The target is a DUF1330 domain-containing protein from Alphaproteobacteria, and the sequence used may cover just one domain of it. The site combines a helical stretch, from arginine and aspartate through a largely nonpolar surface, with neighbouring strands and a loop.

Target sequence: MVMRISGFAGVVCAGLLSAACASVGDTAPVAASPAAETAPAYMLVLGQIHDRDAFMAGYASKLAPLYEKYGGTYLAVTGGPSVEILEGDYSAASVVIGKWKNMEAARAFWNSPEYAPLKAARIDNQWGDFDVILVQGLPEPD

The binder is a 114-residue nanobody, numbered sequentially along its chain rather than by an antibody scheme.

Starting binder: QVQLVETGGGLVQPGGSLRLSCTASGFTISNFPNTWYRQAPGKQRELVAVINPGGGATNYTDSVRGRFTISRDNTKNMVYLQMNSLKPEDTAVYYCNVPFSDSWGQGTQVTVSS

Predicted starting complex, target first:
Amino acid sequence: MVMRISGFAGVVCAGLLSAACASVGDTAPVAASPAAETAPAYMLVLGQIHDRDAFMAGYASKLAPLYEKYGGTYLAVTGGPSVEILEGDYSAASVVIGKWKNMEAARAFWNSPEYAPLKAARIDNQWGDFDVILVQGLPEPD
Amino acid sequence: QVQLVETGGGLVQPGGSLRLSCTASGFTISNFPNTWYRQAPGKQRELVAVINPGGGATNYTDSVRGRFTISRDNTKNMVYLQMNSLKPEDTAVYYCNVPFSDSWGQGTQVTVSS
Repeated sequence: MVMRISGFAGVVCAGLLSAACASVGDTAPVAASPAAETAPAYMLVLGQIHDRDAFMAGYASKLAPLYEKYGGTYLAVTGGPSVEILEGDYSAASVVIGKWKNMEAARAFWNSPEYAPLKAARIDNQWGDFDVILVQGLPEPD
Repeated sequence: QVQLVETGGGLVQPGGSLRLSCTASGFTISNFPNTWYRQAPGKQRELVAVINPGGGATNYTDSVRGRFTISRDNTKNMVYLQMNSLKPEDTAVYYCNVPFSDSWGQGTQVTVSS
């Protein structure tokens, strides 16, 4: 049995261990990106509300504490008559644009244990159908 | 039933003031952004002011900034629009709205005329 230093990796398989060497020796230090943490994120919600009273009571009315907790604010919240179609075949009535401190904050909201039951209720009860798009914004000017 | 009722409009001279009120029933207005819109004759409806939930951060369209103030009374489930230094171009029907509403209320007429 031949023991090899290539087992730096420890034993992922029996008797071979080279996890560390090449990756450690050849990599530059990786620092967290401050620009990614400071760029805002935008959450675009496009779609249709099917049961407005239930959507309002069971879902939308419960979002404000979560927005406050996770750092979200509304930039646009419109429906029906307030949406102007300038080109194309968009016909869904609801447009929401939320601004978040950064991508991490938006993901924390989306994946939060507080949001999960609200999301499930909206989907399982078919209160509305939406495309939800998360986009990293440009850094804001000083 | 989700309902919003606008009141407080009237006839006023240029430079005057009015306070509009929006009474909500069937939901708690502090859980949503609350908005005022206006529609002048022959024009599309335009956003005037917004107050966000929570801390109540506000924003305004440029033509009214510094003259109009949106506010909220959570104990009365009401939103207000204080309109100062009124101009003829502020003449419109004013509507309050909640997000996701599919219809407008009756609104309240504001007329600024000498």

Every structure and every effect on binding described here comes from computation, not experiment. The starting design is the first lead, and each step alters the current lead.

## Step 1: position 32

This step puts asparagine in place of the binder's Phe32, a CDR1 residue resting on the target's helical Met56, Ala60 and Ser61. After the replacement, predicted affinity is lower, and the lead stands. No reliable pose emerges. A small polar amide probably cannot cover this mostly nonpolar surface as the ring does.

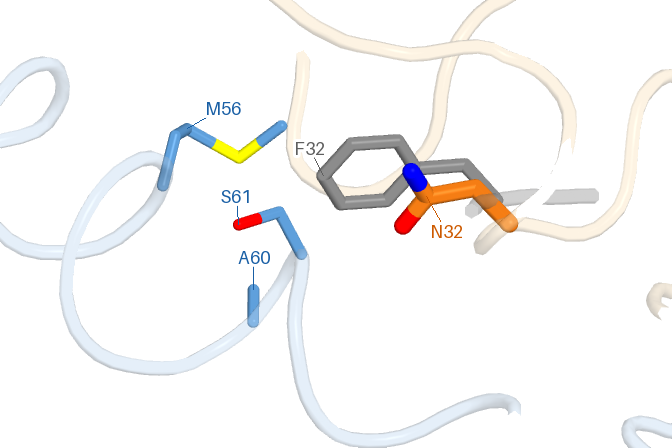
Asparagine in place of Phe32 near Met56, Ala60 and Ser61, with the old side chain gray, the new one orange and target residues blue. Dashes in these pictures mark polar contacts in a single prediction; the text counts only contacts that most of the models share.

## Step 2: position 33

Leucine goes in place of CDR1 Pro33, which packs against Tyr74 on a target strand. The leucine form is predicted to perform on a par with the current lead, and is not kept. It only grazes Tyr74, suggesting that proline's contact is not critical.

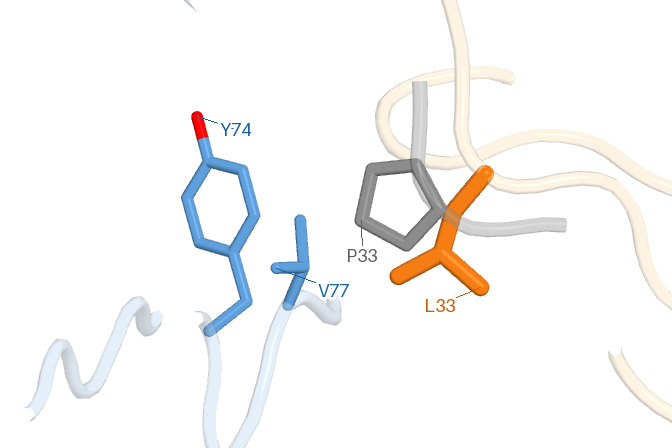
Leucine in place of Pro33, with target Tyr74 and Val77.

## Step 3: position 32

Isoleucine is tried in place of the binder's Phe32, which covers target Met56, Ala60 and Ser61. The binder bearing it is expected to engage less tightly than the current lead, which stays. Its placement is uncertain. Since both asparagine and isoleucine fall short, the ring's size and flat shape probably matter beyond hydrophobicity.

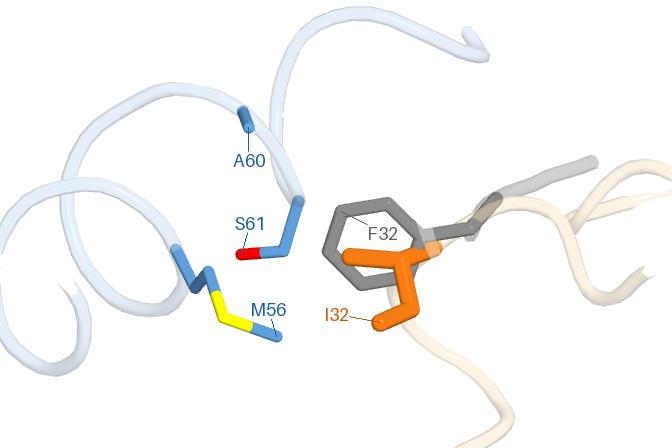
Isoleucine in place of Phe32, with target Met56, Ala60 and Ser61.

## Step 4: positions 33, 53, 99 and 101

The binder takes alanine in place of Pro33, glycine in place of CDR2 Pro53, and, in CDR3, phenylalanine in place of Pro99 and proline in place of Ser101. The prolines touch target Tyr74, Ala64 and Val77 respectively, while the serine brushes Arg52. In the prediction, the set seems to hurt binding and is dropped. There is no dependable pose. Removing three prolines and adding another could reshape the loops, but no single replacement can be blamed.

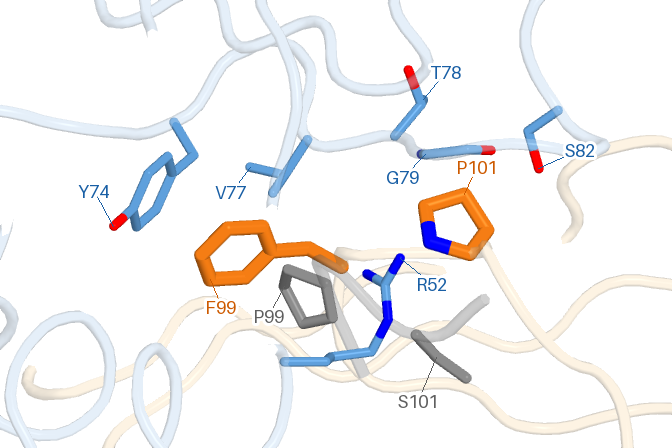
Phenylalanine in place of Pro99 and proline in place of Ser101, laid onto the earlier pose, near target Arg52, Tyr74 and Val77.

## Step 5: position 99

Serine alone goes in place of the binder's Pro99, which lies against Val77 on a target strand. The computed verdict is an improved binder, and it becomes the current lead. Ser99 keeps the Val77 contact. Beside it, Phe100 gains target Tyr74 and leaves Ile49, while Ser101 reaches target Met56. Freeing the backbone from proline's ring may let CDR3 settle more favorably.

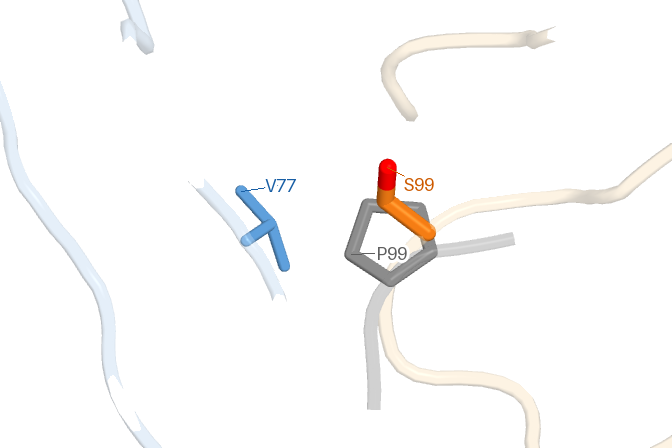
Serine in place of Pro99, with target Val77.

## Step 6: positions 31, 52, 100 and 102

This step puts leucine in place of the binder's Asn31, lysine in place of Asn52, tryptophan in place of Phe100 and tyrosine in place of Asp102. Asn31 touches target Ser61, and Asn52 skims Thr73 and Tyr74. Phe100 sits among target Phe55, Met56, Ala60, Tyr74, Val77 and Val96, with its backbone hydrogen-bonded to Arg52, the residue with which Asp102 forms a salt bridge.

The predicted outcome is a large loss of binding, so the lead is unchanged. The variant cannot be placed with confidence. Crowding at position 100 and loss of the charge pair are plausible causes, though not separable here.

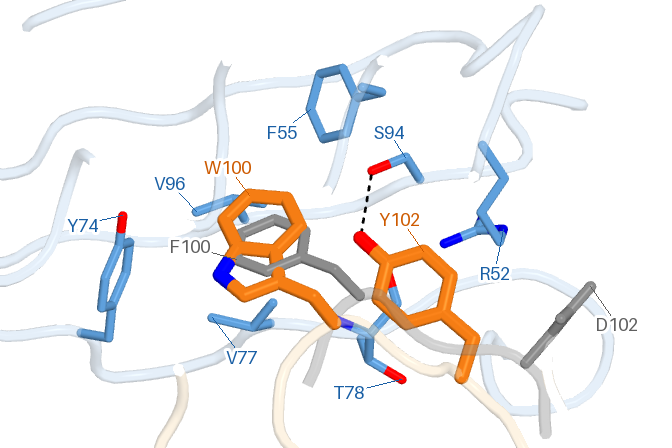
Tryptophan in place of Phe100 and tyrosine in place of Asp102, with target Arg52, Phe55, Tyr74, Val77 and Val96.

## Step 7: position 31

Aspartate goes in place of CDR1 Asn31, which rests on target Ser61. Afterward, modelled affinity is about the same, and the lead is retained. The similarly shaped Asp31 makes the same contact, so the added charge appears tolerated.

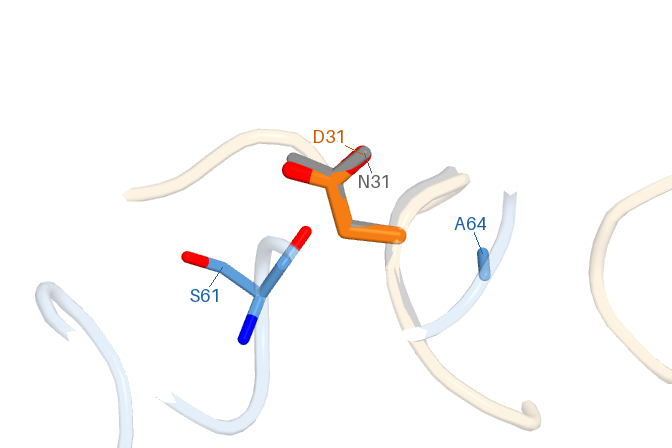
Aspartate in place of Asn31, with target Ser61 and Ala64.

## Step 8: positions 31, 33, 34 and 101

Aspartate in place of the binder's Asn31 returns, with phenylalanine in place of Pro33, threonine in place of Asn34 and glycine in place of Ser101. Asn31, Pro33 and Ser101 touch target Ser61, Tyr74 and Met56 respectively; Asn34 has no steady partner. This form is predicted to perform better than the current lead, and all four replacements carry forward.

Asp31 and Phe33 keep their partners, Thr34 still has none, and Gly101 lightly meets target Thr78, Gly79 and Gly80. The pose shifts: the binder's Val2 packs on target Asp53 and hydrogen-bonds to it through its own backbone, and Phe27 reaches target Met56. Lost are the binder's Pro53 contact with Tyr74, its Ser99 packing on Val77 and its Phe100 backbone bond to Arg52. An aromatic partner for Tyr74 and a more flexible CDR3 could both help, but only Asp31 has been tried alone, with no clear effect.

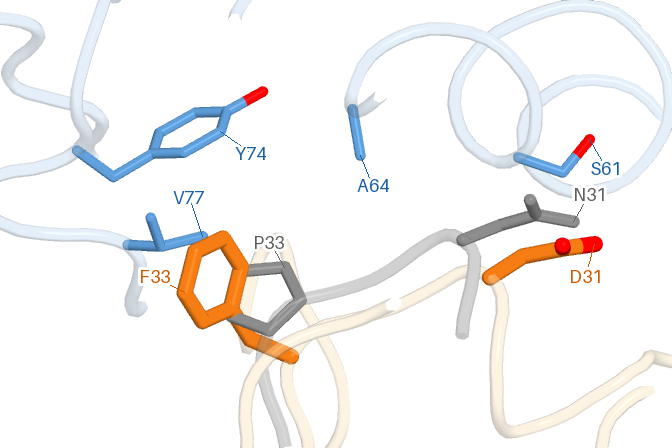
Aspartate in place of Asn31 and phenylalanine in place of Pro33, with target Ser61, Ala64, Tyr74 and Val77.

## Step 9: positions 31, 33, 101 and 102

The binder receives leucine in place of Asp31, aspartate in place of Phe33, alanine in place of Gly101 and glutamate in place of Asp102. The old residues respectively touch target Ser61, pack on Tyr74, graze Thr78 to Gly80, and pair with Arg52 while contacting Ala93. This binder is expected to engage far less tightly than the current lead and is set aside. No convincing pose is found. A carboxylate may suit Tyr74 poorly, though any of the replacements could contribute.

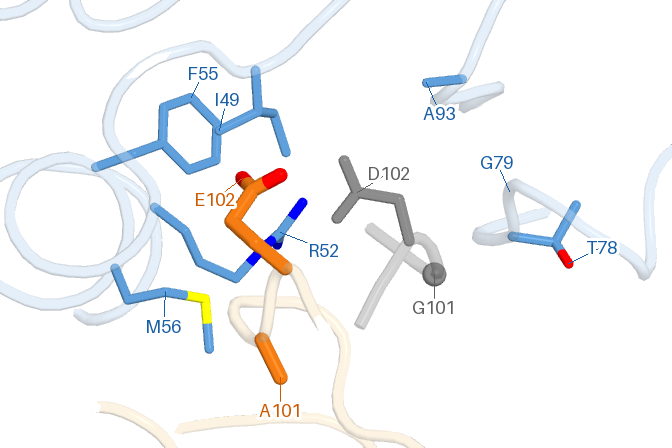
Glutamate in place of Asp102 and alanine in place of Gly101, laid onto the earlier pose, near target Arg52, Thr78, Gly79 and Ala93.

## Step 10: position 102

Tryptophan goes in place of CDR3 Asp102, which bridges to target Arg52 and packs on Ala93. In the model this seems to hurt binding badly, and the lead stays. Trp102 hardly reaches either partner. The binder's Ser99 regains Val77, but its framework loses ground: Tyr37 gives up a hydrogen bond to target Thr78 and packing on Ser82, and Gln44 its bond to the target's Pro81 backbone. A bulky neutral ring apparently both removes the charge pair and disturbs the wider fit.

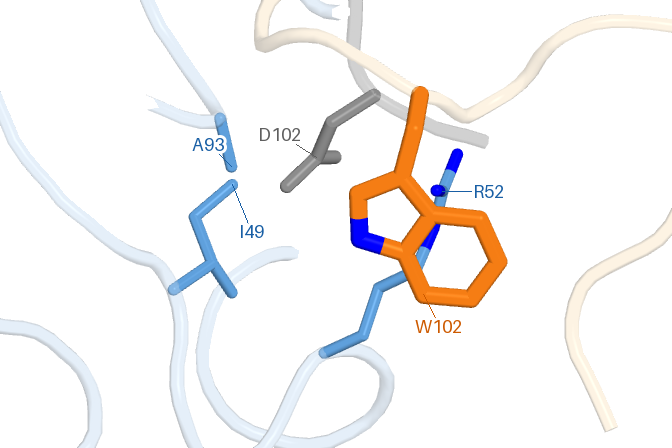
Tryptophan in place of Asp102, with target Ile49, Arg52 and Ala93.

## Step 11: position 100

Tyrosine is tried in place of CDR3 Phe100, which now packs on target Phe55, Ala60, Leu63 and Val96 and hydrogen-bonds through its backbone to Ser94. The predicted verdict is an impaired binder, so phenylalanine remains. Tyr100 keeps the packing but lacks the backbone bond. Its hydroxyl is probably awkward to accommodate in such nonpolar surroundings.

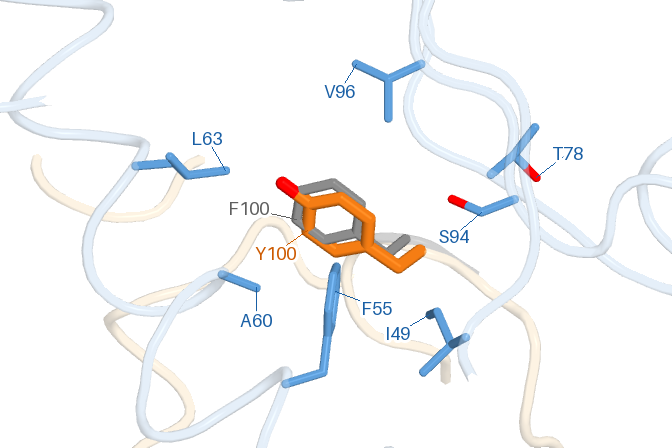
Tyrosine in place of Phe100, with target Phe55, Ala60, Leu63, Ser94 and Val96.

## Step 12: positions 31, 53, 100 and 101

This step puts threonine in place of the binder's Asp31, methionine in place of Pro53, arginine in place of Phe100 and serine in place of Gly101. The originals respectively meet target Ser61, Ala64, the pocket around Phe55 and, faintly, Thr78 to Gly80. The computed outcome is a large loss of binding, and nothing is kept. The pose is unresolved. Burying arginine in a nonpolar pocket is a likely cost, though it is not tested alone.

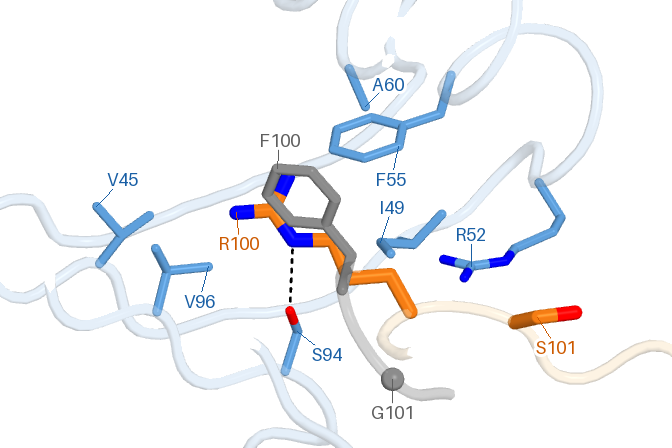
Arginine in place of Phe100 and serine in place of Gly101, with target Ile49, Arg52, Phe55, Ala60 and Val96.

## Step 13: positions 32, 99, 101 and 102

The binder takes threonine in place of both Phe32 and Ser99, tyrosine in place of Gly101 and serine in place of Asp102. Phe32 covers target Met56, Ala60 and Ser61, and Asp102 engages Arg52 and Ala93; Ser99 only brushes Val77, and Gly101 the stretch from Thr78 to Gly80. After these replacements, predicted affinity is much lower, and the lead holds. No trustworthy pose results. Losing both the ring and the carboxylate could explain this, in line with earlier single replacements.

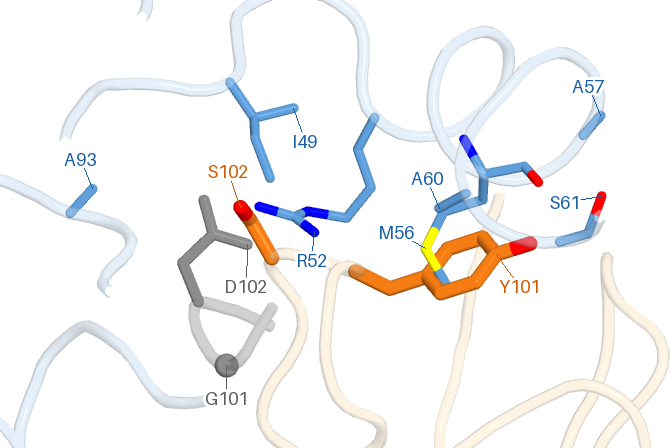
Serine in place of Asp102 and tyrosine in place of Gly101, laid onto the earlier pose, near target Arg52, Met56, Ala60 and Ala93.

## Step 14: position 33

Arginine goes in place of the binder's Phe33, the partner of target Tyr74. The arginine form is predicted to perform worse than the current lead and is not adopted. Arg33 still packs on Tyr74, but the binder's Asp102 loses its salt bridge to target Arg52. The cost may therefore be indirect, through a change in how the binder sits.

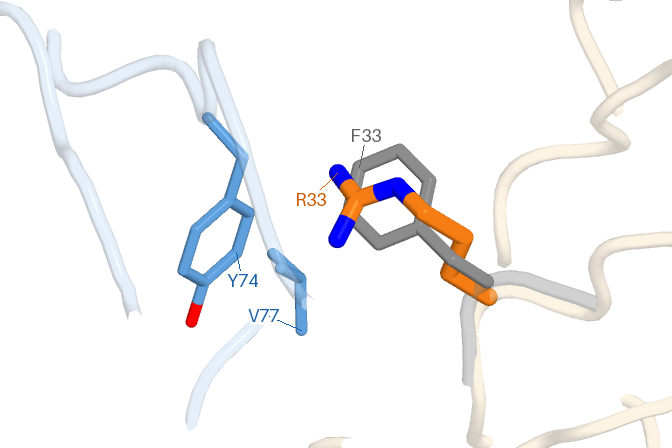
Arginine in place of Phe33, with target Tyr74 and Val77.

## Step 15: position 102

Asparagine is tried in place of the binder's Asp102, which contacts target Ala93 and pairs with Arg52. The binder bearing it is expected to engage less tightly than the current lead, so aspartate stays. Asn102 touches Arg52 without a salt bridge and leaves Ala93. The binder's Ser99 and Phe100 gain target Val77 and Ile49 respectively, but the same Tyr37 and Gln44 contacts vanish as with tryptophan. Because shape barely changes, the charge itself appears to matter.

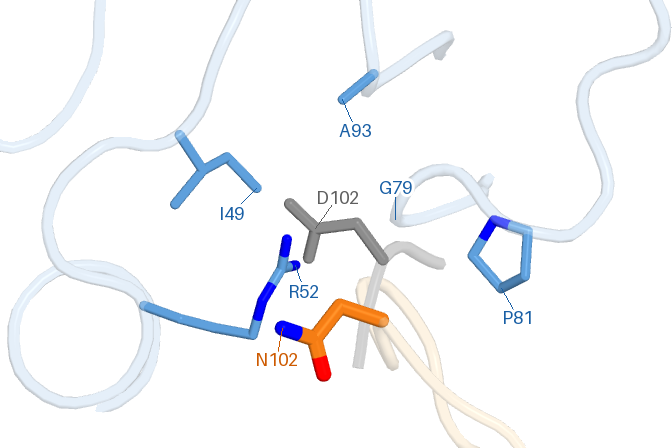
Asparagine in place of Asp102, with target Ile49, Arg52 and Ala93.

## Step 16: position 102

Glutamate goes in place of the binder's Asp102, the partner of target Arg52 and Ala93. The prediction is that this seems to hurt binding severely, and the lead is unchanged. Glu102 forms no salt bridge, instead hydrogen-bonding to the target backbone at Ile49 and Ser94 and packing on Ile49 and Ala93. The binder's Ser103 also loses target Arg52. Charge alone seems insufficient: the extra methylene probably carries the carboxylate out of position.

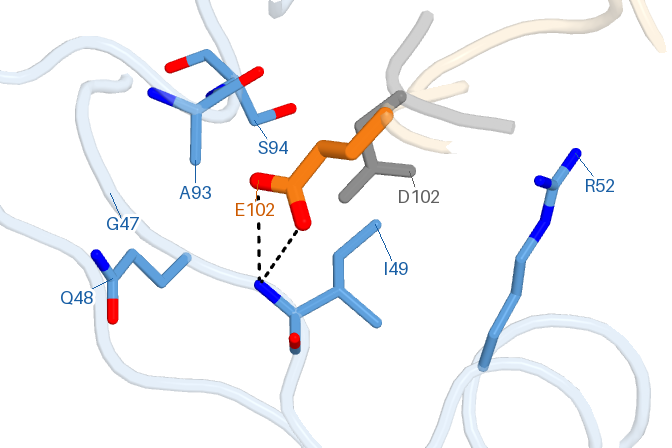
Glutamate in place of Asp102, with target Ile49, Arg52, Ala93 and Ser94.

## Step 17: positions 27, 32, 101 and 103

This step puts tryptophan in place of both Phe27 and Ser103 of the binder, tyrosine in place of Phe32 and asparagine in place of Gly101. Both phenylalanines touch target Met56, with Phe32 also on Ala60 and Ser61; Ser103 meets Arg52, and Gly101 skims Thr78 to Gly80. The modelled verdict is a greatly impaired binder, which is discarded. Its position on the target is uncertain. Every replacement adds bulk, so crowding is plausible, but the cause cannot be localized.

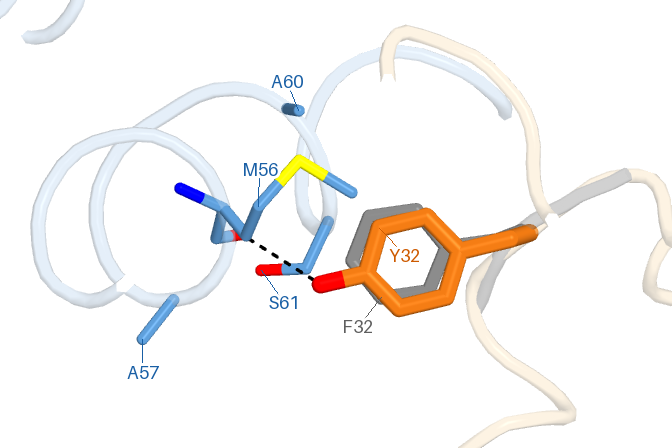
Tyrosine in place of Phe32, with target Met56, Ala57, Ala60 and Ser61.

## Step 18: position 29

Valine goes in place of CDR1 Ile29, which makes no steady target contact. The predicted outcome is a gain in binding, and this variant becomes the current lead. Val29 has no steady contact either, but the binder's Phe33 now reaches target Val77, and its Val98 reaches target Met56. Direct contacts do not explain the gain; the smaller side chain may let the loops settle differently.

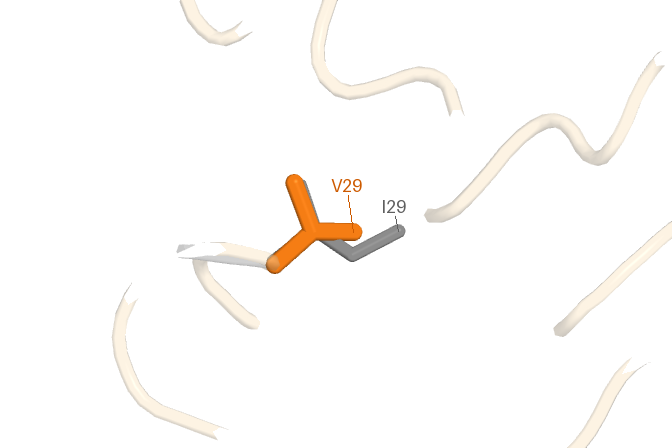
Valine in place of Ile29, with no target residue close enough to be drawn.

## The resulting design

The step 18 variant is the best overall, carrying Val29, Asp31, Phe33, Thr34, Ser99 and Gly101. It is predicted to bind far better than the starting design, with moderate confidence in the modelled interface.

Final binder: QVQLVETGGGLVQPGGSLRLSCTASGFTVSDFFTTWYRQAPGKQRELVAVINPGGGATNYTDSVRGRFTISRDNTKNMVYLQMNSLKPEDTAVYYCNVSFGDSWGQGTQVTVSS

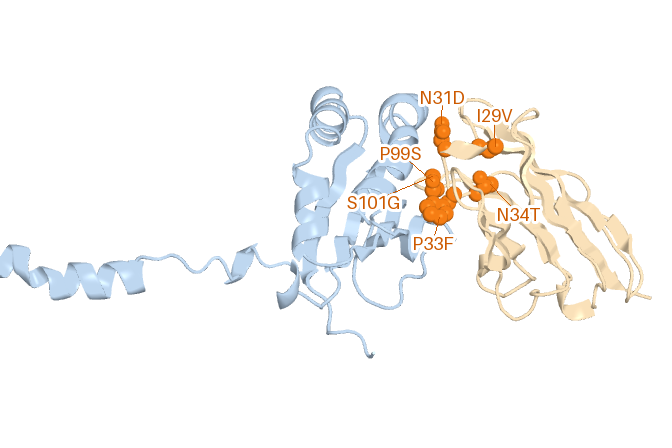
The whole final complex, with the target pale blue, the binder pale orange and side chains that differ from the start as orange spheres.

## What this target wants

The predictions favor phenylalanine at two binder positions: 32, over the target's Met56, Ala60 and Ser61, and 100, among Phe55, Ala60, Leu63, Tyr74, Val77 and Val96. At 33, phenylalanine meets target Tyr74 and Val77 and outperforms arginine. At 102, aspartate beats every alternative tried. Its pairing with target Arg52 is the likely reason, although the final model shows it only packing on Ala93, so that bridge remains uncertain.

Around these, the predictions favor serine over proline at binder position 99 and valine over isoleucine at 29, while 31 accepts asparagine or aspartate. Gly101 and Thr34 belong to a favorable combination but are untested alone. Framework contacts also look worth preserving: Val2 on the target's Arg52, Asp53 and Met56, and Tyr37, Gln44, Arg45 and Trp104 along the stretch from Thr78 to Glu84.

They argue against smaller nonaromatic residues at binder position 32, a hydroxyl on the ring at 100, arginine at 33, and either neutralizing or lengthening the side chain at 102.